# Fitting an antibody Fv to a polar helix and loop

A binding site made mostly of charged and polar side chains poses a chemical problem: those groups are already well served by water, and a binder must replace the interactions it takes away. The target here is a helix-turn-helix protein from Microbacterium, and the site centres on a helix of mixed charge and the loop that follows it. All complex structures below are predictions, and every effect on binding is computed from them, not measured.

Target sequence: MSPATDSAAWADFSSALGRRLQEARHDLNLTQEQVASASGISTFTYQKLENGESNPGTPANPRLHTIASLAKVLKIDIGDLVSPPPDEATAPDRRRAEV

Starting Fv: VH: EVQLQQSGAELVKPGASVKLSCTASGFSIIKRVMHWVKQRPEQGLEWIGRIHVKIGNIKYDPKFQGKATITADTSSNTAYLQLSSLTSEDTAVYYCARLGVDHYWGQGTTLTVSS VL: DIVLTQSQKFMSTSVGDRVSVTCKASQNVDRELAWYQQKPGQSPKALIYSAYRRYSGVPDRFTGSGSGTDFTLTISNVQSEDLAEYFCQQYHGEHVTFGGGTKLEIK

Co-folded model of the target and the binder:
Amino acid sequence: MSPATDSAAWADFSSALGRRLQEARHDLNLTQEQVASASGISTFTYQKLENGESNPGTPANPRLHTIASLAKVLKIDIGDLVSPPPDEATAPDRRRAEV
Amino acid sequence: EVQLQQSGAELVKPGASVKLSCTASGFSIIKRVMHWVKQRPEQGLEWIGRIHVKIGNIKYDPKFQGKATITADTSSNTAYLQLSSLTSEDTAVYYCARLGVDHYWGQGTTLTVSS
Amino acid sequence: DIVLTQSQKFMSTSVGDRVSVTCKASQNVDRELAWYQQKPGQSPKALIYSAYRRYSGVPDRFTGSGSGTDFTLTISNVQSEDLAEYFCQQYHGEHVTFGGGTKLEIK
Repeated sequence: MSPATDSAAWADFSSALGRRLQEARHDLNLTQEQVASASGISTFTYQKLENGESNPGTPANPRLHTIASLAKVLKIDIGDLVSPPPDEATAPDRRRAEV
Repeated sequence: EVQLQQSGAELVKPGASVKLSCTASGFSIIKRVMHWVKQRPEQGLEWIGRIHVKIGNIKYDPKFQGKATITADTSSNTAYLQLSSLTSEDTAVYYCARLGVDHYWGQGTTLTVSS
Repeated sequence: DIVLTQSQKFMSTSVGDRVSVTCKASQNVDRELAWYQQKPGQSPKALIYSAYRRYSGVPDRFTGSGSGTDFTLTISNVQSEDLAEYFCQQYHGEHVTFGGGTKLEIK
């Protein structure tokens, strides 16, 4: 059994994470190599994250430590990289609901 | 729900300036980059520039340097595009947008520059 | 600036056909290329990012391919609602640029 990381909802989440990484990097005018180097991961690993896949057809599942490092390098809140949660957790965005 | 609400159509005279607005709801613009795009029927989509509100980084396409000024007001959650020294070439629809993972476009503002 | 050229400004096709829209970049953009659809009277809608990745909700009959300088958006099993203008956009360089667009007409 593969946990939620193999579901369609996780694939969508991983794709969105990859898109947010691309957007944040482009907003800073950084290359993939620069982000990877500053984050302590290989350029190849970073490219896979931006693509949302660890291998062709396999959604990425990066470690929290990697995501935290990327958020720091990209000057974006970690919550903005990982929001909204996967579709299986269809609860409302808790930050907007907690006024 | 994320929405980008743009100001209404503008009819202005050549040589004047105009300031178009784009008010965001569903997110805070200080956390995002706001883009402006020009569209004329024969010219397609032309990127004007963007503002990274938190960092204060603003980039313009060279064709709009001196023509366009992009600003933002976080208290009203609004981005602005000011166009100066208007000519007929500035007649177009102007979009504000978030590009990338959260692609949202405003409804567009029609600007007509006419004597 | 990176210039994107869509050599076909107009294309005609029929429902059920397969059509390919091309985009050529003036310099290498790796896979940092997106495709947009704009229907008459509407704002642009994103279809593809990273040259081949579909945004959520985009039908799988839309596929993107290419890297470097040569890119293609393929629409298989064309539907009447695919009547639109299609633009490529690169985000590799410091400045975003768009292709000139390809208007797709359905016979």

Binder residues are marked HC (heavy chain) or LC (light chain) and numbered sequentially along each chain shown. Unmarked residues belong to the target. Each mutant is built on the current lead, initially the starting Fv, and compared with it.

## LC E32D/Y91V

LC Glu32, in CDR-L1, forms a salt bridge with Arg25 but also lies near the like charge of Glu50. LC Tyr91, in CDR-L3, lies against Gln22 and His26 and hydrogen-bonds to both. With the two replacements, predicted binding improves greatly, and this mutant becomes the lead.

LC Asp32 keeps the salt bridge, no longer sits close to Glu50, and both packs and hydrogen-bonds with His26. LC Val91 retains only the packing on His26. The Fv repositions, adding contacts with Gln22, Glu23 and Thr31 while giving up hydrogen bonds to Ser15 and Asp27. A shorter acid may relieve repulsion and a smaller side chain may allow a closer fit, but their shares cannot be separated.

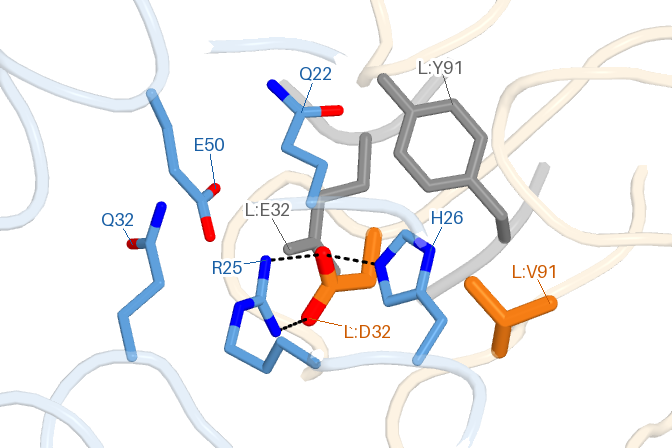
LC E32D/Y91V with target Gln22, Arg25, His26, Gln32 and Glu50, showing old side chains in gray, new ones in orange and target residues in blue. Only one of the repeated predictions is pictured each time, with dashes for its possible hydrogen bonds; the discussion ignores those that don't recur across predictions.

## HC R50H and LC Y49E

HC Arg50, in CDR-H2, only grazes Asp27 and Asn29, while the framework residue LC Tyr49 rests on Arg19. The double mutant is predicted to bind far less readily, and the lead stands.

HC His50 and LC Glu49 hardly reach the target, and the new acid makes no salt bridge with Arg19. Instead, LC Arg53 ends up against that like charge, LC Asp32 approaches Glu50, and CDR-H3 loses backbone hydrogen bonds to Glu23. Lost aromatic packing and poorer charge pairing are plausible causes, though either replacement could be responsible.

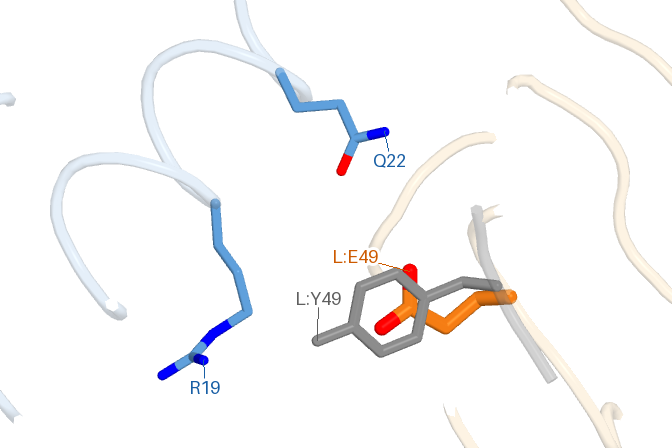
LC Y49E with target Arg19 and Gln22.

## LC V91L

LC Val91 packs against His26. Bearing leucine here, the binder is expected to bind more strongly, and it takes over as lead.

LC Leu91 contacts the same histidine, and HC Arg50 gains a hydrogen bond to Asn29. The extra carbon probably covers the imidazole ring better without adding a polar group that needs a partner.

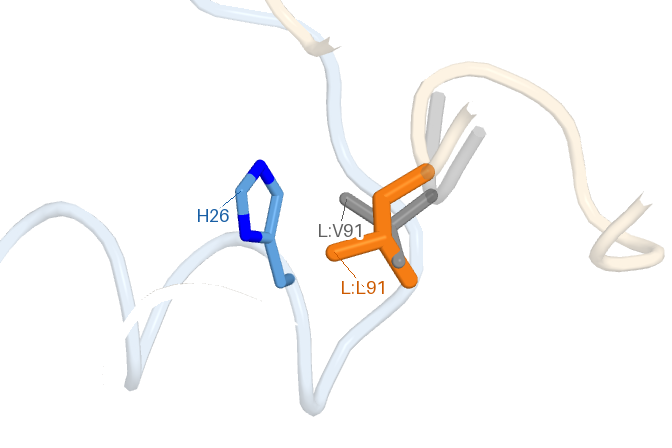
LC V91L with target His26.

## HC R32N

HC Arg32, in CDR-H1, makes only glancing contact with Glu23 and Asp27. Relative to the lead, computed binding deteriorates sharply, so the arginine stays.

HC Asn32 finds no lasting partner, and the hydrogen bond from HC Arg50 to Asn29 disappears. Electrostatic attraction does not require tight contact, so a long cation near two carboxylates may contribute much more than its packing suggests.

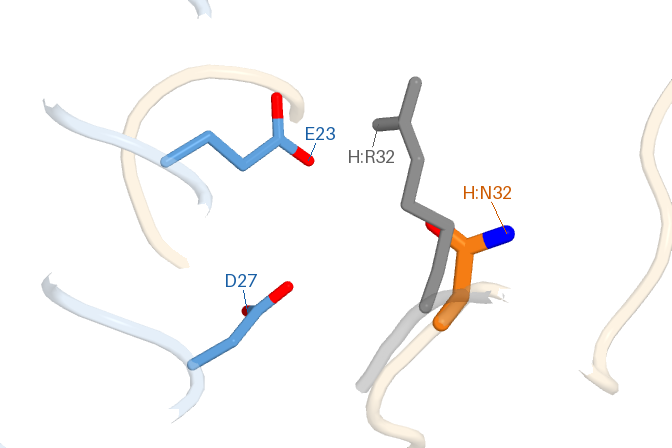
HC R32N with target Glu23 and Asp27.

## HC D102R

HC Asp102, in CDR-H3, packs on Glu23 and makes a backbone hydrogen bond to it, which brings two negative charges together. The mutant is predicted to bind more readily and becomes the lead.

In an adjusted pose, HC Arg102 still packs on Glu23 and forms salt bridges with it and with Glu88. Removing the acid from beside Glu23 is a likely benefit. This mutant alone cannot show whether the new positive charge adds to it.

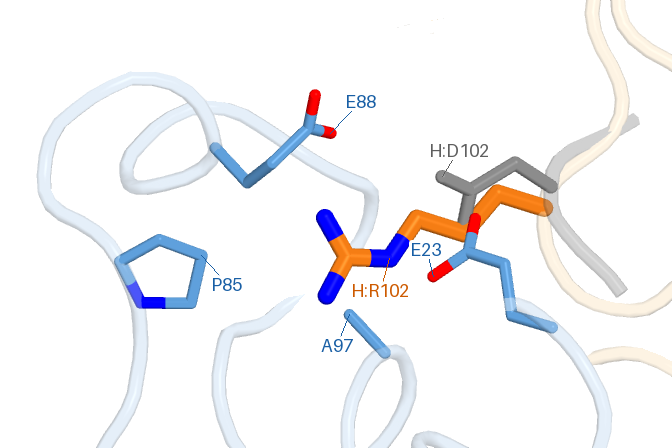
HC D102R with target Glu23, Pro85, Glu88 and Ala97, the old binder laid onto the new pose.

## HC G26D

HC Gly26, in CDR-H1, has no persistent contact with the target. With aspartate here, modelled binding strength is about the same, and the replacement is not kept.

The pose moves, but HC Asp26 also lacks a steady partner. It presumably stays in solvent, where a charge costs and gains little.

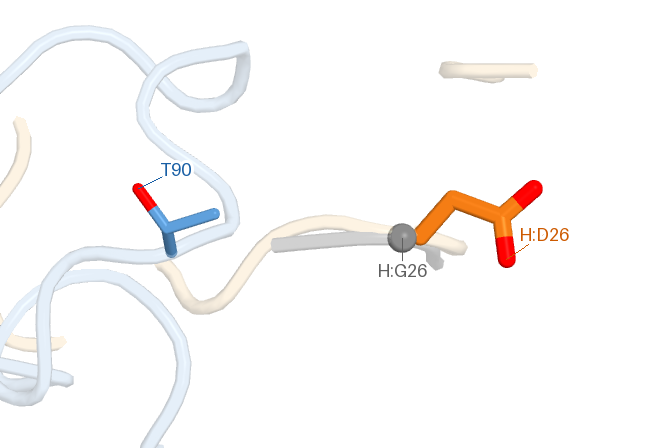
HC G26D with target Thr90.

## LC H92Y/E94S

In CDR-L3, LC His92 leans on Thr31 and LC Glu94 makes a backbone hydrogen bond to Asn29. Predicted binding persists essentially unchanged, and the lead is retained.

The Fv shifts, with LC Tyr92 packing on Thr31 and LC Ser94 touching Asn29 in place of the hydrogen bond. One ring seems able to stand in for another, although opposing effects of the two replacements could also cancel.

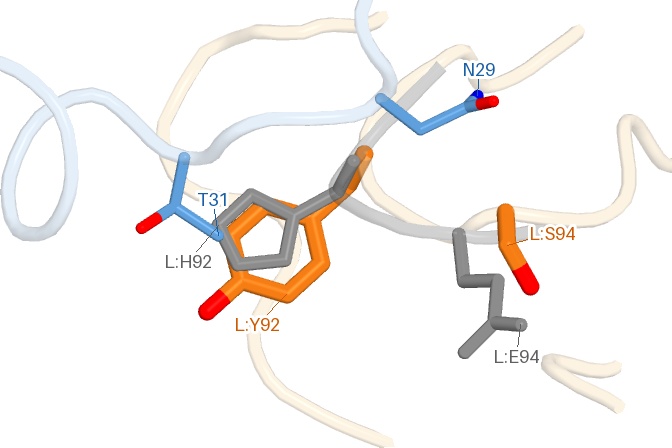
LC H92Y/E94S with target Asn29 and Thr31.

## LC S56R/G93H

LC Ser56, in CDR-L2, has no steady target contact, whereas LC Gly93 makes a backbone hydrogen bond to Asn29. The binder is now expected to bind less readily, and both replacements are dropped.

LC Arg56 merely brushes the target's tail, from Ala89 to Arg94, and LC His93 scarcely meets Asn29. In the altered pose, LC Glu94 also loses its bond to Asn29, and HC Arg50 loses those to Asn29 and the Asp27 backbone. Disruption of this network may explain the decline, but it cannot be assigned to one replacement.

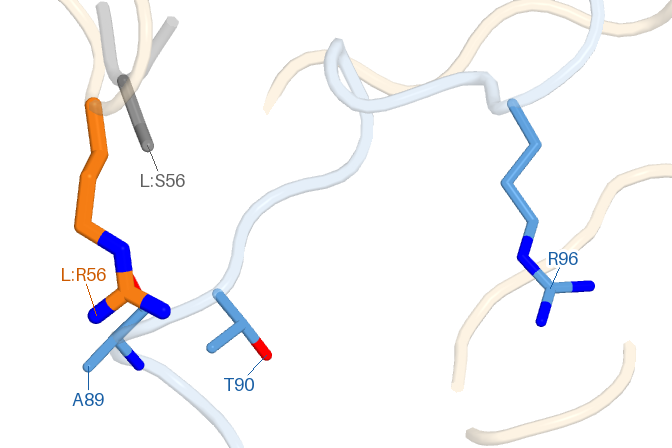
LC S56R with target Ala89, Thr90 and Arg96.

## LC D30N/G93T

LC Asp30, in CDR-L1, just reaches Gln32, and LC Gly93 has its backbone bond to Asn29. Bearing these replacements, the binder has roughly unchanged predicted strength, so the lead stays.

LC Asn30 hydrogen-bonds to Gln32, while LC Thr93 only skims Asn29 and Thr31. As the pose shifts, HC Arg32 and HC Val33 gain interactions with Asp27, HC Arg50 and HC His52 lose theirs, and LC Asp32 stops packing on His26. Gains and losses appear to balance, and glycine is evidently not indispensable at LC 93.

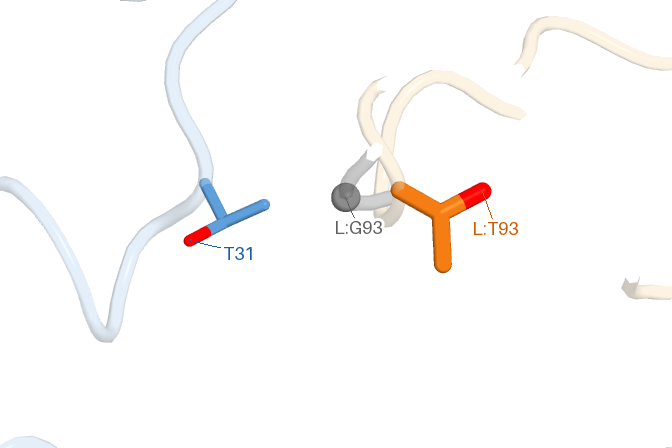
LC G93T with target Thr31, the old binder laid onto the new pose.

## HC V101P

HC Val101, in CDR-H3, lies across Arg19, Gln22 and Glu23. Relative to the lead, computed binding holds about level, and valine is retained.

HC Pro101 covers the same residues. The pose shifts and HC Arg32 and HC Arg102 add interactions with the acidic patch, without a clear net benefit. Either compact nonpolar residue seems suited to the aliphatic stems of these polar side chains.

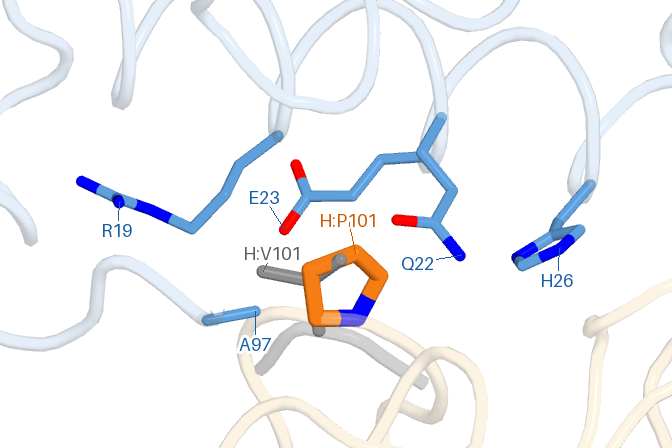
HC V101P with target Arg19, Gln22, Glu23, His26 and Ala97.

## HC V33A and LC V96R

HC Val33, in CDR-H1, packs on Asp27, while LC Val96, in CDR-L3, makes no regular target contact. This mutant is predicted to bind more readily and is the new lead.

HC Ala33 keeps the packing and adds a backbone hydrogen bond to Asp27, and LC Arg96 reaches the backbone of His26. In the shifted pose, HC Arg32 packs on Glu23 and forms a salt bridge with Asp27, and HC Ile55 meets Leu28, while LC Gly93 releases Asn29. Alanine may let the helix sit closer, and arginine may suit the exposed carbonyls at its end. Neither replacement is tested alone.

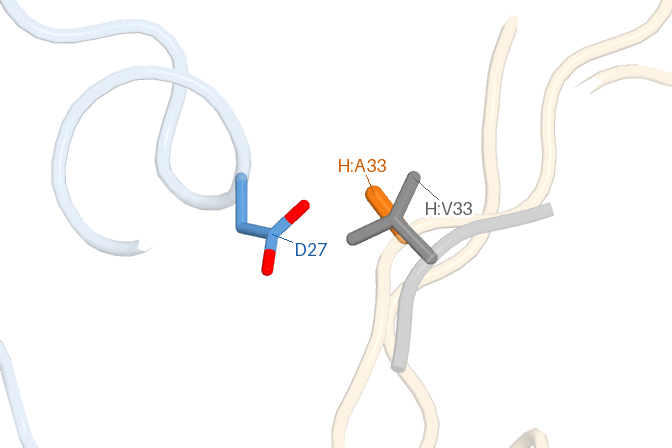
HC V33A with target Asp27.

## HC Y104G and LC L91F

HC Tyr104, at the end of CDR-H3, has no steady target contact, and LC Leu91 rests on His26. With both replaced, the binder is expected to bind less strongly, and the lead stands.

LC Phe91 still packs on His26, and HC Gly104 remains off the interface. Elsewhere, HC Arg32 and HC Ala33 lose their polar bonds to Asp27, and HC Arg98 loses its salt bridge with Glu23. Glycine may loosen CDR-H3, or the phenyl ring may be too bulky, and this pair cannot distinguish the two.

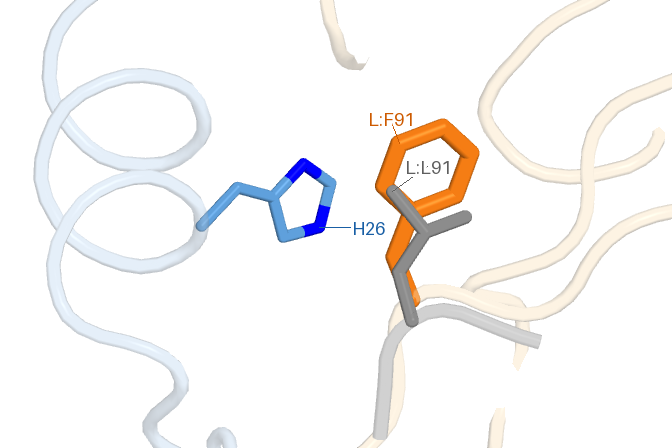
LC L91F with target His26.

## LC H92R

LC His92 sits against Thr31. Predicted binding deteriorates with arginine here, so histidine stays.

LC Arg92 still touches Thr31, but the Fv moves. LC Arg53 gains a hydrogen bond to Asn51, while HC Ala33, HC Ile55 and HC Lys59 lose packing on Asp27, Lys75 and Asn29, respectively. Given that tyrosine was tolerated in a double mutant, a ring may suit this spot better than a flexible cation. The local contacts do not explain the distant losses.

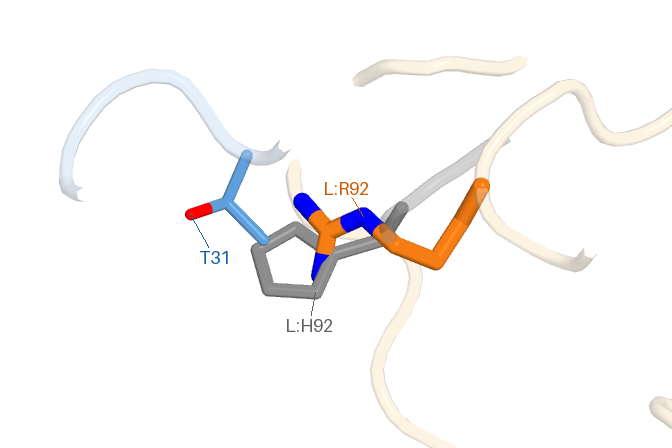
LC H92R with target Thr31.

## HC R102S

In the current lead, HC Arg102 packs on Glu23 without a steady salt bridge. The serine mutant is predicted to bind about as before and is not adopted.

HC Ser102 hydrogen-bonds to Glu23 through both side chain and backbone, while HC Ala33 loses its bond to Asp27. Since a neutral donor does as well as arginine, the earlier gain at this position probably came mainly from removing aspartate.

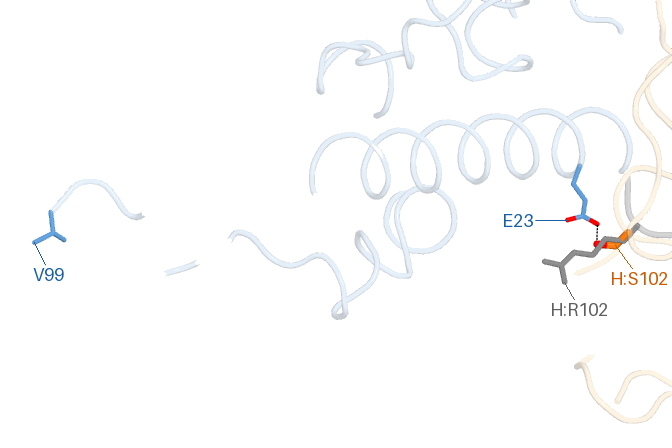
HC R102S with target Glu23 and Val99.

## LC S50R/E94G

LC Ser50, in CDR-L2, hydrogen-bonds to Gln22, and LC Glu94 makes its backbone bond to Asn29. Bearing this pair, the binder is predicted to bind far less strongly, and the lead is kept.

The model cannot place the mutant on the target reliably, so no new contacts can be read. Arginine may be too large for the space beside Gln22, or glycine may make CDR-L3 too flexible. The earlier tolerance of serine at LC 94 suggests that losing the acid is not the main cause.

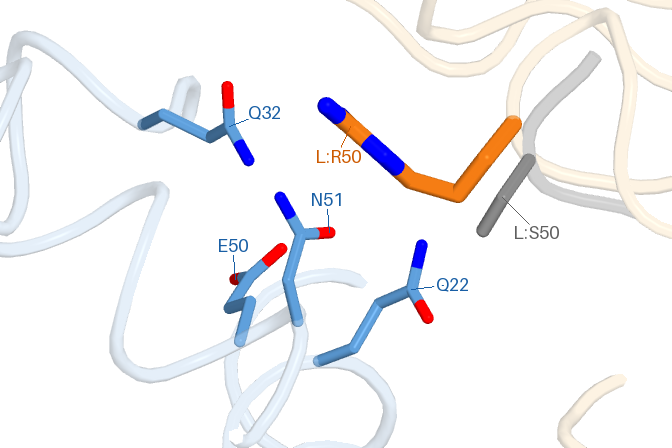
LC S50R with target Gln22, Gln32, Glu50 and Asn51, the mutant laid onto the earlier design's pose.

## HC R32K

HC Arg32 now packs on Glu23 and forms salt bridges with both Glu23 and Asp27. Relative to the lead, computed binding remains about the same, and arginine is retained.

HC Lys32 keeps only the salt bridge with Glu23. Set beside the steep decline with asparagine, this suggests that a long, positive side chain matters more than the guanidinium group itself.

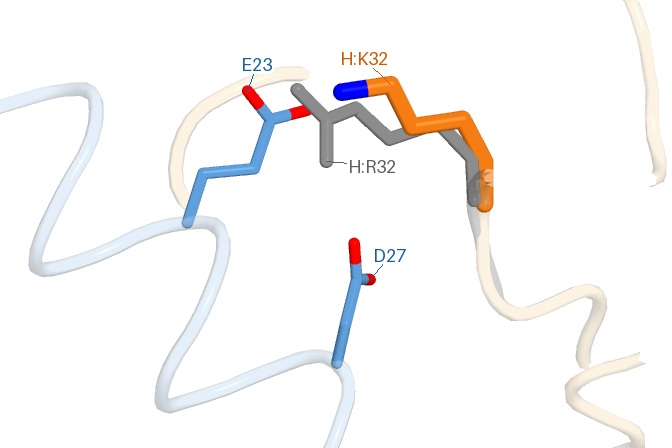
HC R32K with target Glu23 and Asp27.

## The final design

The best design overall carries HC V33A/D102R and LC E32D/Y91L/V96R. It is predicted to bind far better than the starting Fv, with a confidently modelled interface.

Final Fv: VH: EVQLQQSGAELVKPGASVKLSCTASGFSIIKRAMHWVKQRPEQGLEWIGRIHVKIGNIKYDPKFQGKATITADTSSNTAYLQLSSLTSEDTAVYYCARLGVRHYWGQGTTLTVSS VL: DIVLTQSQKFMSTSVGDRVSVTCKASQNVDRDLAWYQQKPGQSPKALIYSAYRRYSGVPDRFTGSGSGTDFTLTISNVQSEDLAEYFCQQLHGEHRTFGGGTKLEIK

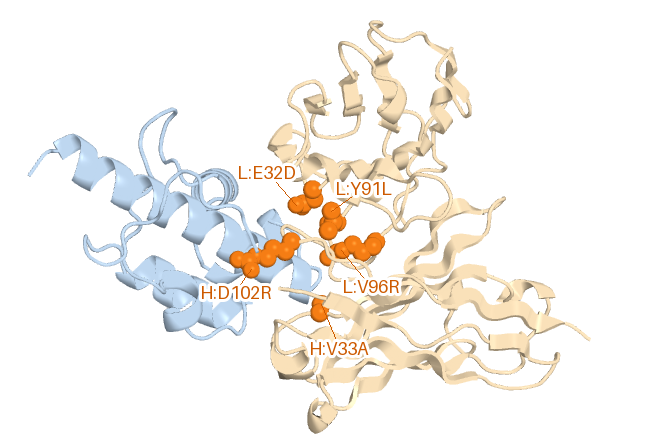
The whole final complex, with the target in pale blue, the binder in pale orange and side chains that differ from the start as orange spheres.

## What this target wants from a binder

The predictions favor positive charge facing Glu23 and Asp27. Arginine or lysine serves at HC 32, supported by HC Arg98, while HC 102 accepts arginine or serine. Nearby, a compact nonpolar residue at HC 101 covers Arg19, Gln22 and Glu23, and HC Ala33 and HC His52 fit against Asp27.

Around His26, the models favor leucine at LC 91, a short acid at LC 32 that also pairs with Arg25, and LC Arg96 reaching the backbone. LC Ser50 supplies a small partner for Gln22. The following loop is held by HC Arg50, HC Lys59 and the LC 94 backbone at Asn29, and by a ring at LC 92 against Thr31. At the edge, HC Ile55 covers Leu28 and Lys75, and HC Lys31 pairs with Asp80.

The predictions argue against acids close to Glu23 or Glu50, a short neutral residue at HC 32, and arginine at LC 92. They also disfavor the pairs HC R50H with LC Y49E, HC Y104G with LC L91F, LC S56R/G93H and LC S50R/E94G, although the member at fault in each remains unknown.